# Fitting a helical minibinder to a DUF6017 protein

A methionine sat in the middle of this binding site, offering its flexible, oily side chain from one of the target's helices. The target was a DUF6017 domain-containing protein from Bacillota, and its partner was an 82-residue minibinder, mutated by a script. Every structure here was predicted, and every effect on binding was a computed judgment of the modelled interface, not a measurement.

Target sequence: MTQESEDDTIRCDEMEQYYILAETVKQNIDYDVLLQSYPNEGQLVQGIYELIVETVAYTGKKLVVASNELPAELVKNRLMKLNFMHIQYVISSMKKNTTEIKNIKKYLLAALYNAPATMQGYYQAEVNHAAICKEKLT

Starting binder: NLSFEERIEIFKKRFEEVVEEAVKDLDEDIKKAIRKKGERFLKESLSMIKEAGSTAPKEFFLESAIIHLNAMIKLLEKEKNQ

The predicted pose of the binder on its target:
Amino acid sequence: MTQESEDDTIRCDEMEQYYILAETVKQNIDYDVLLQSYPNEGQLVQGIYELIVETVAYTGKKLVVASNELPAELVKNRLMKLNFMHIQYVISSMKKNTTEIKNIKKYLLAALYNAPATMQGYYQAEVNHAAICKEKLT
Amino acid sequence: NLSFEERIEIFKKRFEEVVEEAVKDLDEDIKKAIRKKGERFLKESLSMIKEAGSTAPKEFFLESAIIHLNAMIKLLEKEKNQ
Repeated sequence: MTQESEDDTIRCDEMEQYYILAETVKQNIDYDVLLQSYPNEGQLVQGIYELIVETVAYTGKKLVVASNELPAELVKNRLMKLNFMHIQYVISSMKKNTTEIKNIKKYLLAALYNAPATMQGYYQAEVNHAAICKEKLT
Repeated sequence: NLSFEERIEIFKKRFEEVVEEAVKDLDEDIKKAIRKKGERFLKESLSMIKEAGSTAPKEFFLESAIIHLNAMIKLLEKEKNQ
């Protein structure tokens, strides 16, 4: 049964790599601090963490993000750079989204991938929208 | 009232104080690891604030950093009660 022995060894190495990635992501986003910051939304925080880990551990060559097929290494490298503020931004923007979200994992993956690029503009747009609404009331 | 820069300096001092209080009774290796993580968060947070192009994202990044500090204090209080 040498084939099974070799397969078991390979699976053990892959499991160790997976746990190293999972711990790295947990440290990068300050997962325990996120859970403390969102005491009533632990399932959402956990789901975001698991999605990041699934994605960075993905071994295929291509991933689909926001209907675009991208090199998996590009997506994985971007997700590995996410920090606490990126995750908080994604949660905040999702809560303010008034449209129906039909596929939460697809939505979150796109939001996470784009977070470093969209974060400043999002908060500037919120201030501009409030100013426009105030002007119309006068 | 405090300027935005004064609020940043107060945040920095509070953050460093909380880290030092959190580690004062721990083994040196654990202290060093916790200090390094705290320094990374502080450096990244201040960089994001500095590089923000306008007041709105600067205020958000400072508020986010304060939320993180408050959650960190609560976690450290839980650990000390065990």

That methionine, the target's M85, formed a hydrophobic patch with F84, Y89 and M119. To one side lay the target's D30, V33 and Q36, and to the other its Q120, Y123 and Q124. The binder laid its third helix across all three areas, supported by its second helix and the connecting loop. Each variant was made from the working design, meaning the best one so far, and compared with it.

## The methionine patch and the nearby aspartate

The first variant combined F61L and A65R on the binder's third helix. F61 had rested against the target's M85 and M119, while A65 only grazed M85. The result was expected to be a much weaker binder, and it had no reliable placement on the target. A long, charged arginine may have been hard to fit beside the methionine, though this pair alone could not show which mutation was responsible.

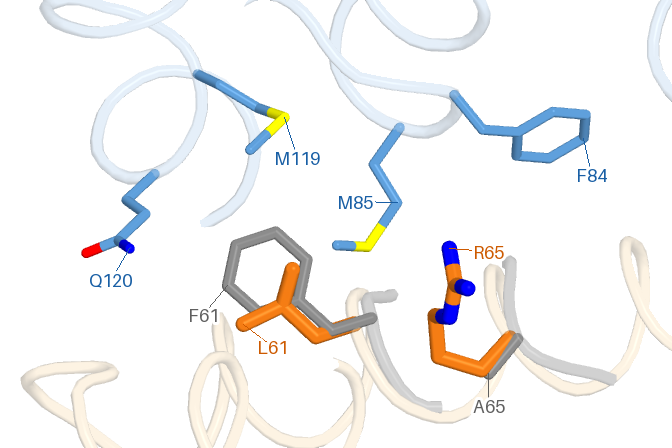
F61L and A65R near the target's F84, M85, M119 and Q120, with old side chains in gray, new ones in orange and target residues in blue. Here and below, any dashes link polar atoms that lie close in one sampled model; only those that persist from model to model count as bonds in the text.

Next came K37M and I67M. The binder's K37, on the second helix, had formed a salt bridge with the target's D30, and I67 had brushed the target's S37, F84 and Q88. A weaker binder was expected. The new M37 leaned on the target's Q27 and M67 on its Q88, while the binder's R40 gained a hydrogen bond to N28. These additions probably did not repay the lost charge pairing.

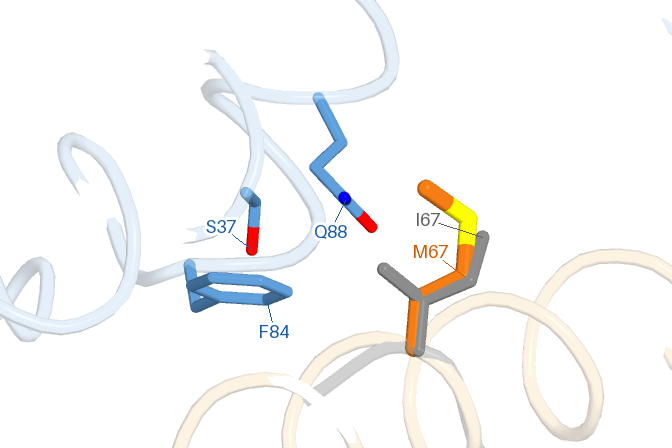
I67M beside the target's S37, F84 and Q88.

F61D and I67K replaced the binder's ring against target residues M85 and M119, along with the isoleucine that skimmed S37, F84 and Q88. This variant was expected to bind far more weakly, and no dependable complex emerged. Burying aspartate between methionines would strip water from its charge with little in return, a plausible cause, although the lysine may have contributed.

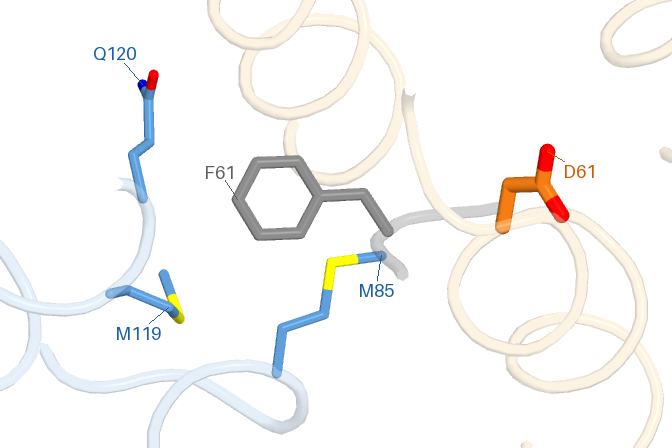
F61D overlaid on the earlier design's pose, with the target's M85, M119 and Q120.

Another variant paired S45Y with H68A. The binder's S45 had just reached the target's M85, whereas H68 hydrogen-bonded to the target's D30 and nestled against D30, V33 and F84. The pair was expected to make a weaker binder.

Y45 met the target's F84 and M85 and hydrogen-bonded to Q88, but A68 kept only F84. The binder also shifted, gaining contacts with the target's Y123 and S92 while its loop lost hydrogen bonds to Q120 and Q124. Either the missing histidine or the bulky tyrosine could have unsettled the fit.

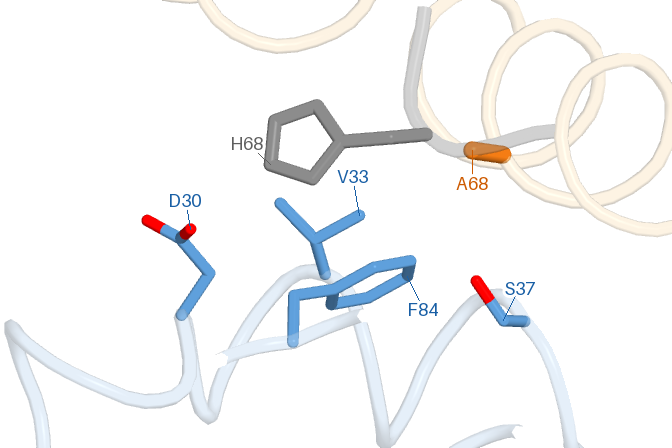
H68A among the target's D30, V33, S37 and F84.

F61P and L75V altered two stretches of the third helix, where F61 had covered the target's M85 and M119 and L75 had lain against its V33 and Q36. Expected binding fell sharply, leaving the binder's position uncertain. Proline lacks the backbone hydrogen that a helix needs, and valine also favors helices less than leucine does, so the helix itself may have suffered.

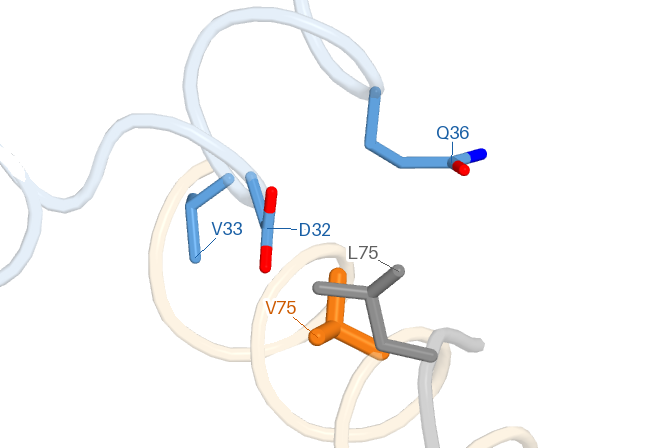
L75V next to the target's D32, V33 and Q36.

With P57D and A65E, acids replaced a binder proline that touched the target's Q120 and an alanine at the fringe of its M85. The prediction was for a much weaker binder, with no trustworthy arrangement of the two chains. Negative charges on both sides of the hydrophobic patch may have been costly to bury.

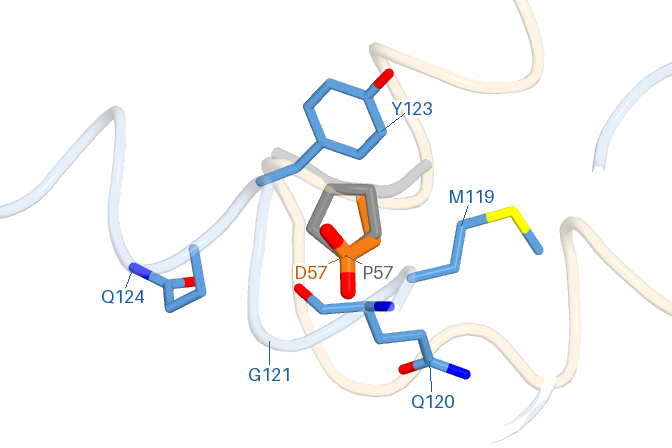
P57D superimposed on the earlier design's pose, near the target's M119, Q120, Y123 and Q124.

A52P changed a binder loop residue that barely reached the target's Q120, and F61D again removed the ring from the target's M85 and M119. This combination was expected to be far weaker, and it yielded no clear binding mode. Both variants carrying D61 had now fared badly, which suggested that the methionines disfavored a charge, though neither tested it alone.

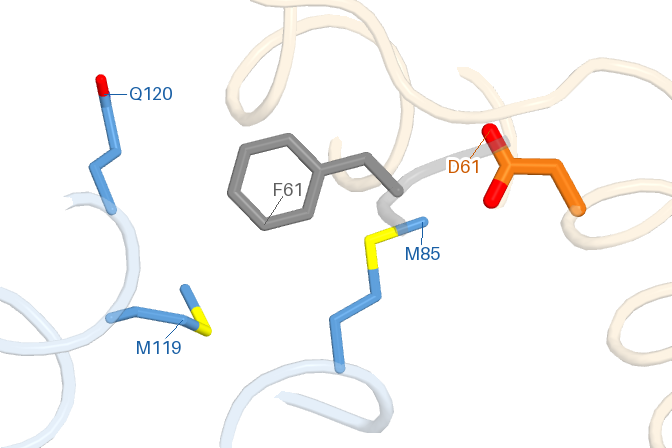
F61D placed on the earlier design's pose, facing the target's M85, M119 and Q120.

## Along the third helix toward the target's Q36

The starting sequence was still the working design when it received M48L and A71L. Its M48 had contacted the target's M85, and its A71 had fitted against Q36 and S37. Much weaker binding was expected, and the contacts could not be read with confidence. Leucine might have crowded the alanine's spot, or its branching might have suited M85 less well than a pliable methionine.

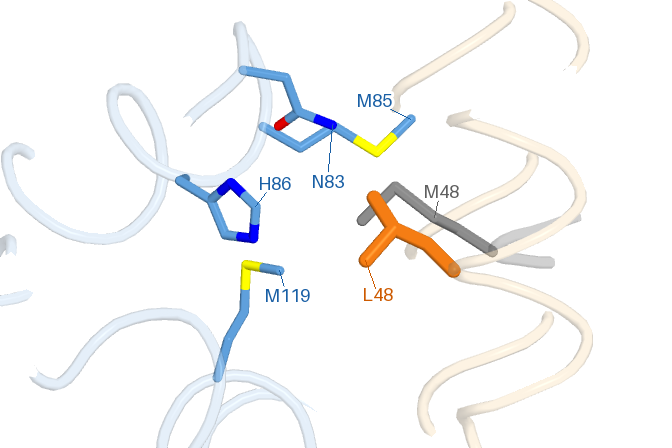
M48L with the target's N83, M85, H86 and M119.

A71E and L75P both fell late in the third helix, where A71 had met the target's Q36 and S37 and L75 its V33 and Q36. The variant was expected to be a far weaker binder and found no convincing position. Proline probably disturbed the helix, while glutamate added bulk and charge at a close approach.

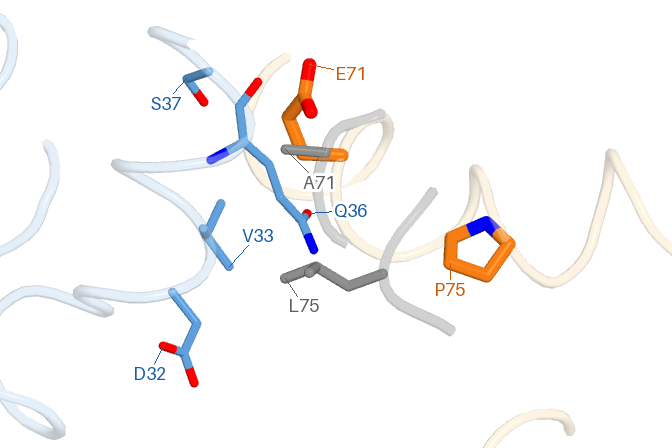
A71E and L75P opposite the target's D32, V33, Q36 and S37.

A65I and I67E changed two lightly engaged binder residues, the first near the target's M85 and the second near its S37, F84 and Q88. Predicted binding weakened greatly, with no secure model of the complex. The sparse original contacts did not explain so large an effect, although these side chains may have mattered to the binder's own fold.

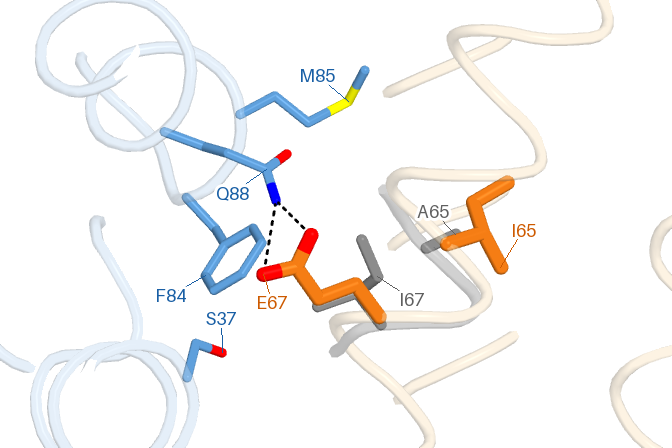
I67E and A65I near the target's S37, F84, M85 and Q88.

A71L returned alongside K74Y. Both original binder residues had pressed against the target's Q36, with A71 also touching S37. A much weaker binder was again expected, and its placement was unresolved. Every variant that enlarged A71 had done poorly, hinting at limited room there, but each had carried a second mutation.

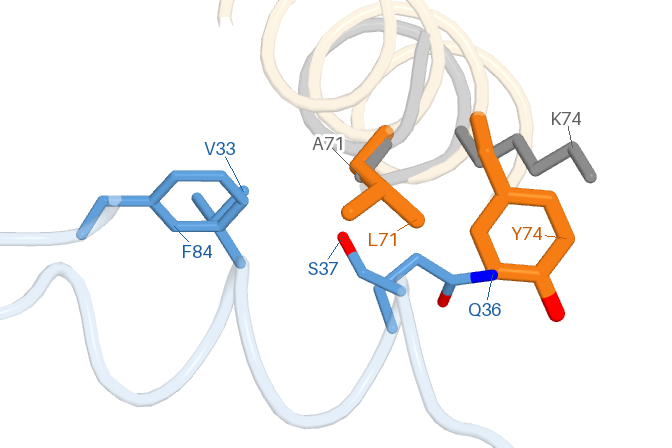
A71L and K74Y overlaid on the earlier design's pose, beside the target's V33, Q36, S37 and F84.

## The loop and the start of the third helix

A56P and L75Y affected opposite ends of the binder's third helix. A56 had sat against the target's Q124 and V127, and L75 against its V33 and Q36. Together they were expected to weaken binding severely, and no reliable complex was predicted. Proline is often tolerated at the start of a helix, so an oversized tyrosine was at least as plausible a cause.

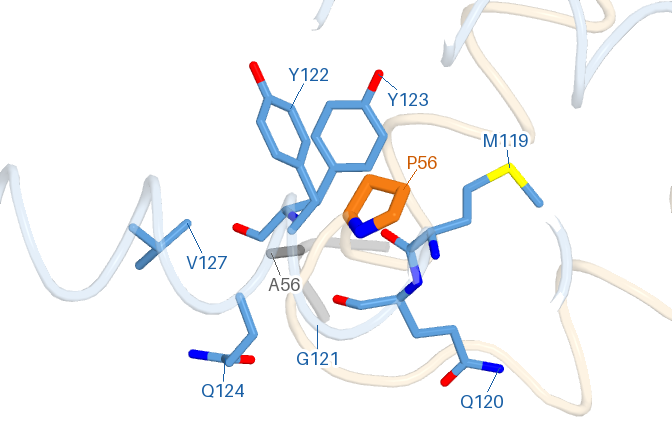
A56P set on the earlier design's pose, with target residues including Q120, Y123, Q124 and V127.

On its own, A56G removed the binder's methyl group from the target's Q124 and V127. Binding was expected to be about the same, and the working design was kept. G56 only skimmed the target's Y123, Q124 and V127, while the neighboring P57 picked up contact with Q124. The alanine's packing seemed either minor or easily replaced.

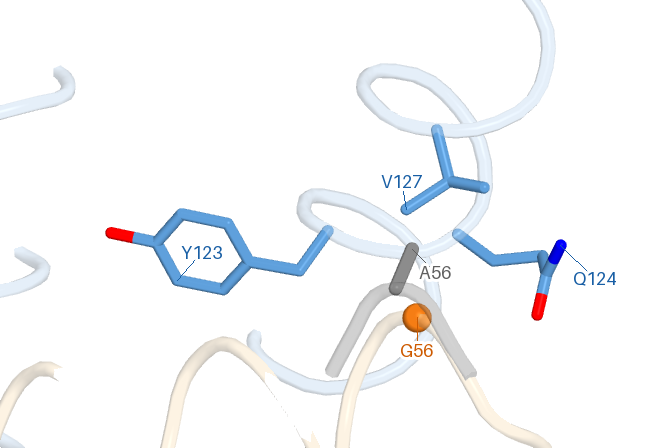
A56G beside the target's Y123, Q124 and V127.

P57N and H68A took away the binder's proline against the target's Q120 and its histidine against D30, V33 and F84. This was expected to give a far weaker binder, whose position could not be established. A second setback involving H68A supported the idea that histidine was useful there, offering both a polar group for the aspartate and a ring for its oily neighbors. The asparagine's share remained unknown.

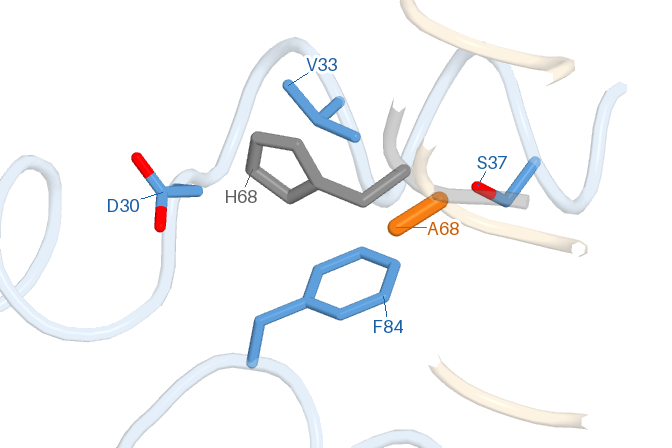
H68A facing the target's D30, V33, S37 and F84.

In the S54F and F60P variant, the binder gave up a loop serine hydrogen-bonded to the target's Q124 and a ring lying against its Y89 and Y123. The expectation was much weaker binding, with no credible docking arrangement. Phenylalanine could not supply serine's side-chain hydrogen bond, and proline likely cost both aromatic packing and helix regularity.

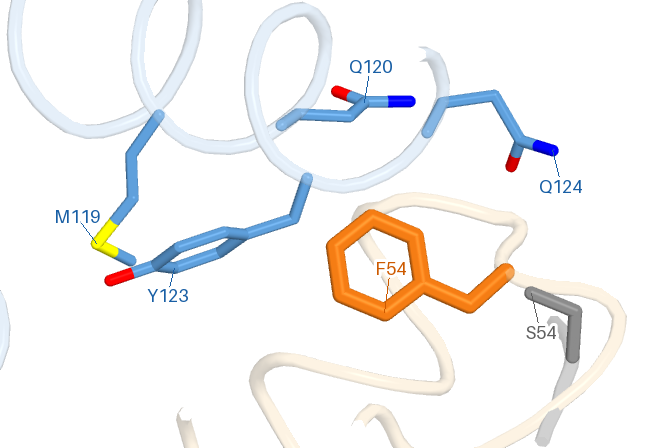
S54F near the target's M119, Q120, Y123 and Q124.

## Between the target's methionines and tyrosines

F41D and F60G removed two binder rings. F41 had lightly touched the target's D30 and M85, while F60 had engaged its Y89 and Y123. The variant was expected to be a much weaker binder, and its interface was too uncertain to interpret. D41 may have repelled the target's D30, and glycine could have left a gap and loosened the helix.

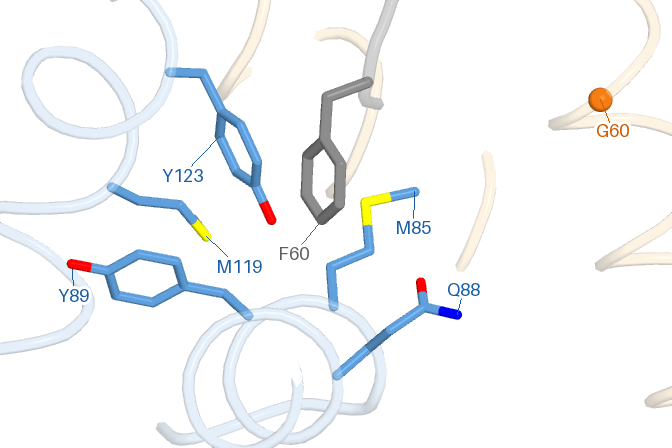
F60G superimposed on the earlier design's pose, with the target's M85, Q88, Y89, M119 and Y123.

F61L was then tried alone, still on the starting sequence, trimming the side chain that lay on the target's M85 and M119. It was expected to be a much stronger binder and became the working design.

L61 kept both methionines and also reached the target's Y123. On the binder's second helix, S45 now packed against the target's M85, M48 met H86, and R40 hydrogen-bonded to N28. A smaller residue that remained hydrophobic and helix-friendly probably let the binder settle closer. The result also pointed to A65R as the damaging part of the first variant.

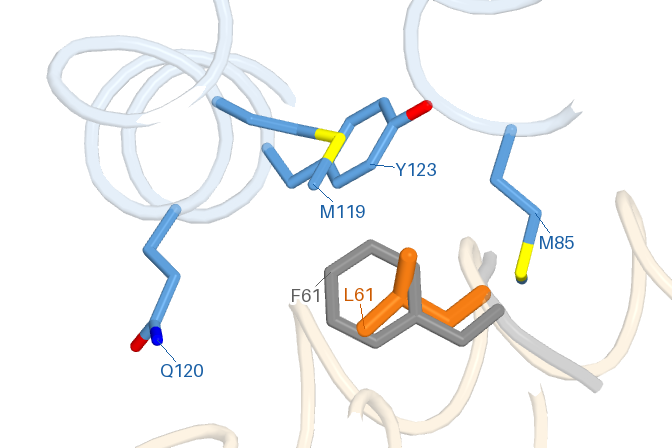
F61L among the target's M85, M119, Q120 and Y123.

K37R and P57M were added to the design carrying L61. There, K37 had paired with the target's D30, and P57 had rested on its Q120 and Y123. A stronger binder was expected, so both mutations were carried forward.

R37 preserved the salt bridge, and M57 reached the target's Y89 and M119. The binder's G53 gained a backbone-to-backbone hydrogen bond with M119, and F41 closed onto M85. Its F60 exchanged the target's Y123 for S92, while A56 lost Q124. Keeping the positive charge while extending a hydrophobic side chain toward the patch plausibly helped, but the two effects were not separated.

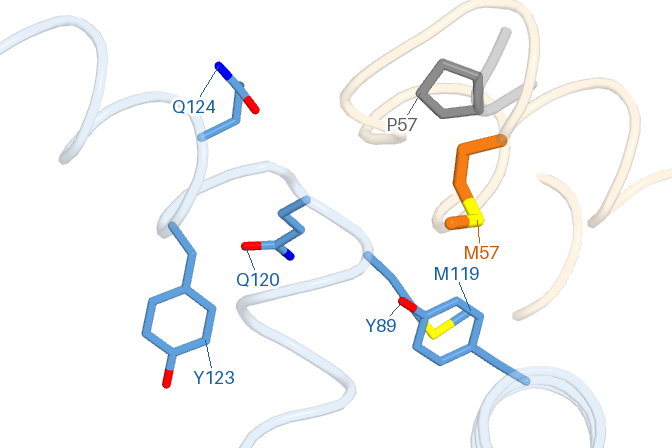
P57M with the target's Y89, M119, Q120, Y123 and Q124.

E44I and S64L swapped polar binder residues for hydrophobic ones. E44 had scarcely met the target's N83, while S64 had touched its M85 and hydrogen-bonded to Q88. This variant was expected to bind more strongly and took over as the working design.

I44 lay against the target's N83 and F84, and L64 packed along Q88, with a backbone hydrogen bond to it. The binder's R40 gained a salt bridge to the target's D30 and a hydrogen bond to the N28 backbone, and M72 reached V33. In exchange, F41 and S45 lost their packing against the target's M85, and M57 lost M119. Broader hydrophobic coverage and firmer pairing with D30 probably outweighed those losses, though neither mutation could be credited alone.

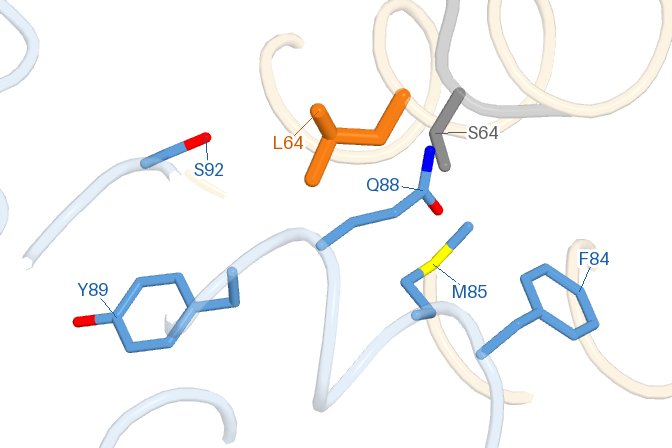
S64L beside the target's F84, M85, Q88, Y89 and S92.

## The whole interface

The best design carried K37R, E44I, P57M, F61L and S64L. It was expected to be a much stronger binder than the start, and its interface was predicted with confidence.

Final binder: NLSFEERIEIFKKRFEEVVEEAVKDLDEDIKKAIRKRGERFLKISLSMIKEAGSTAMKEFLLELAIIHLNAMIKLLEKEKNQ

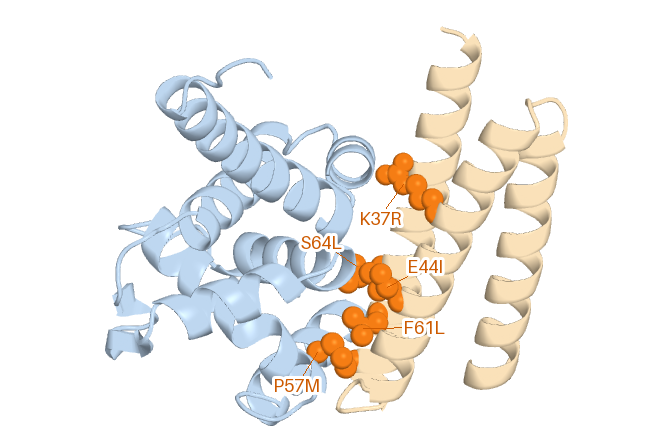
The whole final complex, with the target in pale blue, the binder in pale orange and side chains that differ from the start as orange spheres.

For this target, the predictions favored well-fitted hydrophobic side chains over the central patch. The clearest case was leucine at binder position 61, which joined M48 against the target's M85 and M119. Around them, the binder's F41 and I44 covered the target's F84, M57 met Y89, L64 met Q88 and F60 met S92.

Near the target's D30, the predictions favored positive charge and hydrogen bonding, supplied by the binder's R37, R40 and H68, with R37 also pairing with D32. Along the target's V33 and Q36, the best design kept a small A71 and a hydrophobic L75. Its E79 remained near the like-charged target residue D32, a possible liability that went untested.

The predictions argued against arginine at binder position 65 and, less directly because the mutations came in pairs, against extra bulk at 65 or 71 and the loss of H68. With the same caution, they disfavored charges facing the methionine patch and prolines within the body of the third helix.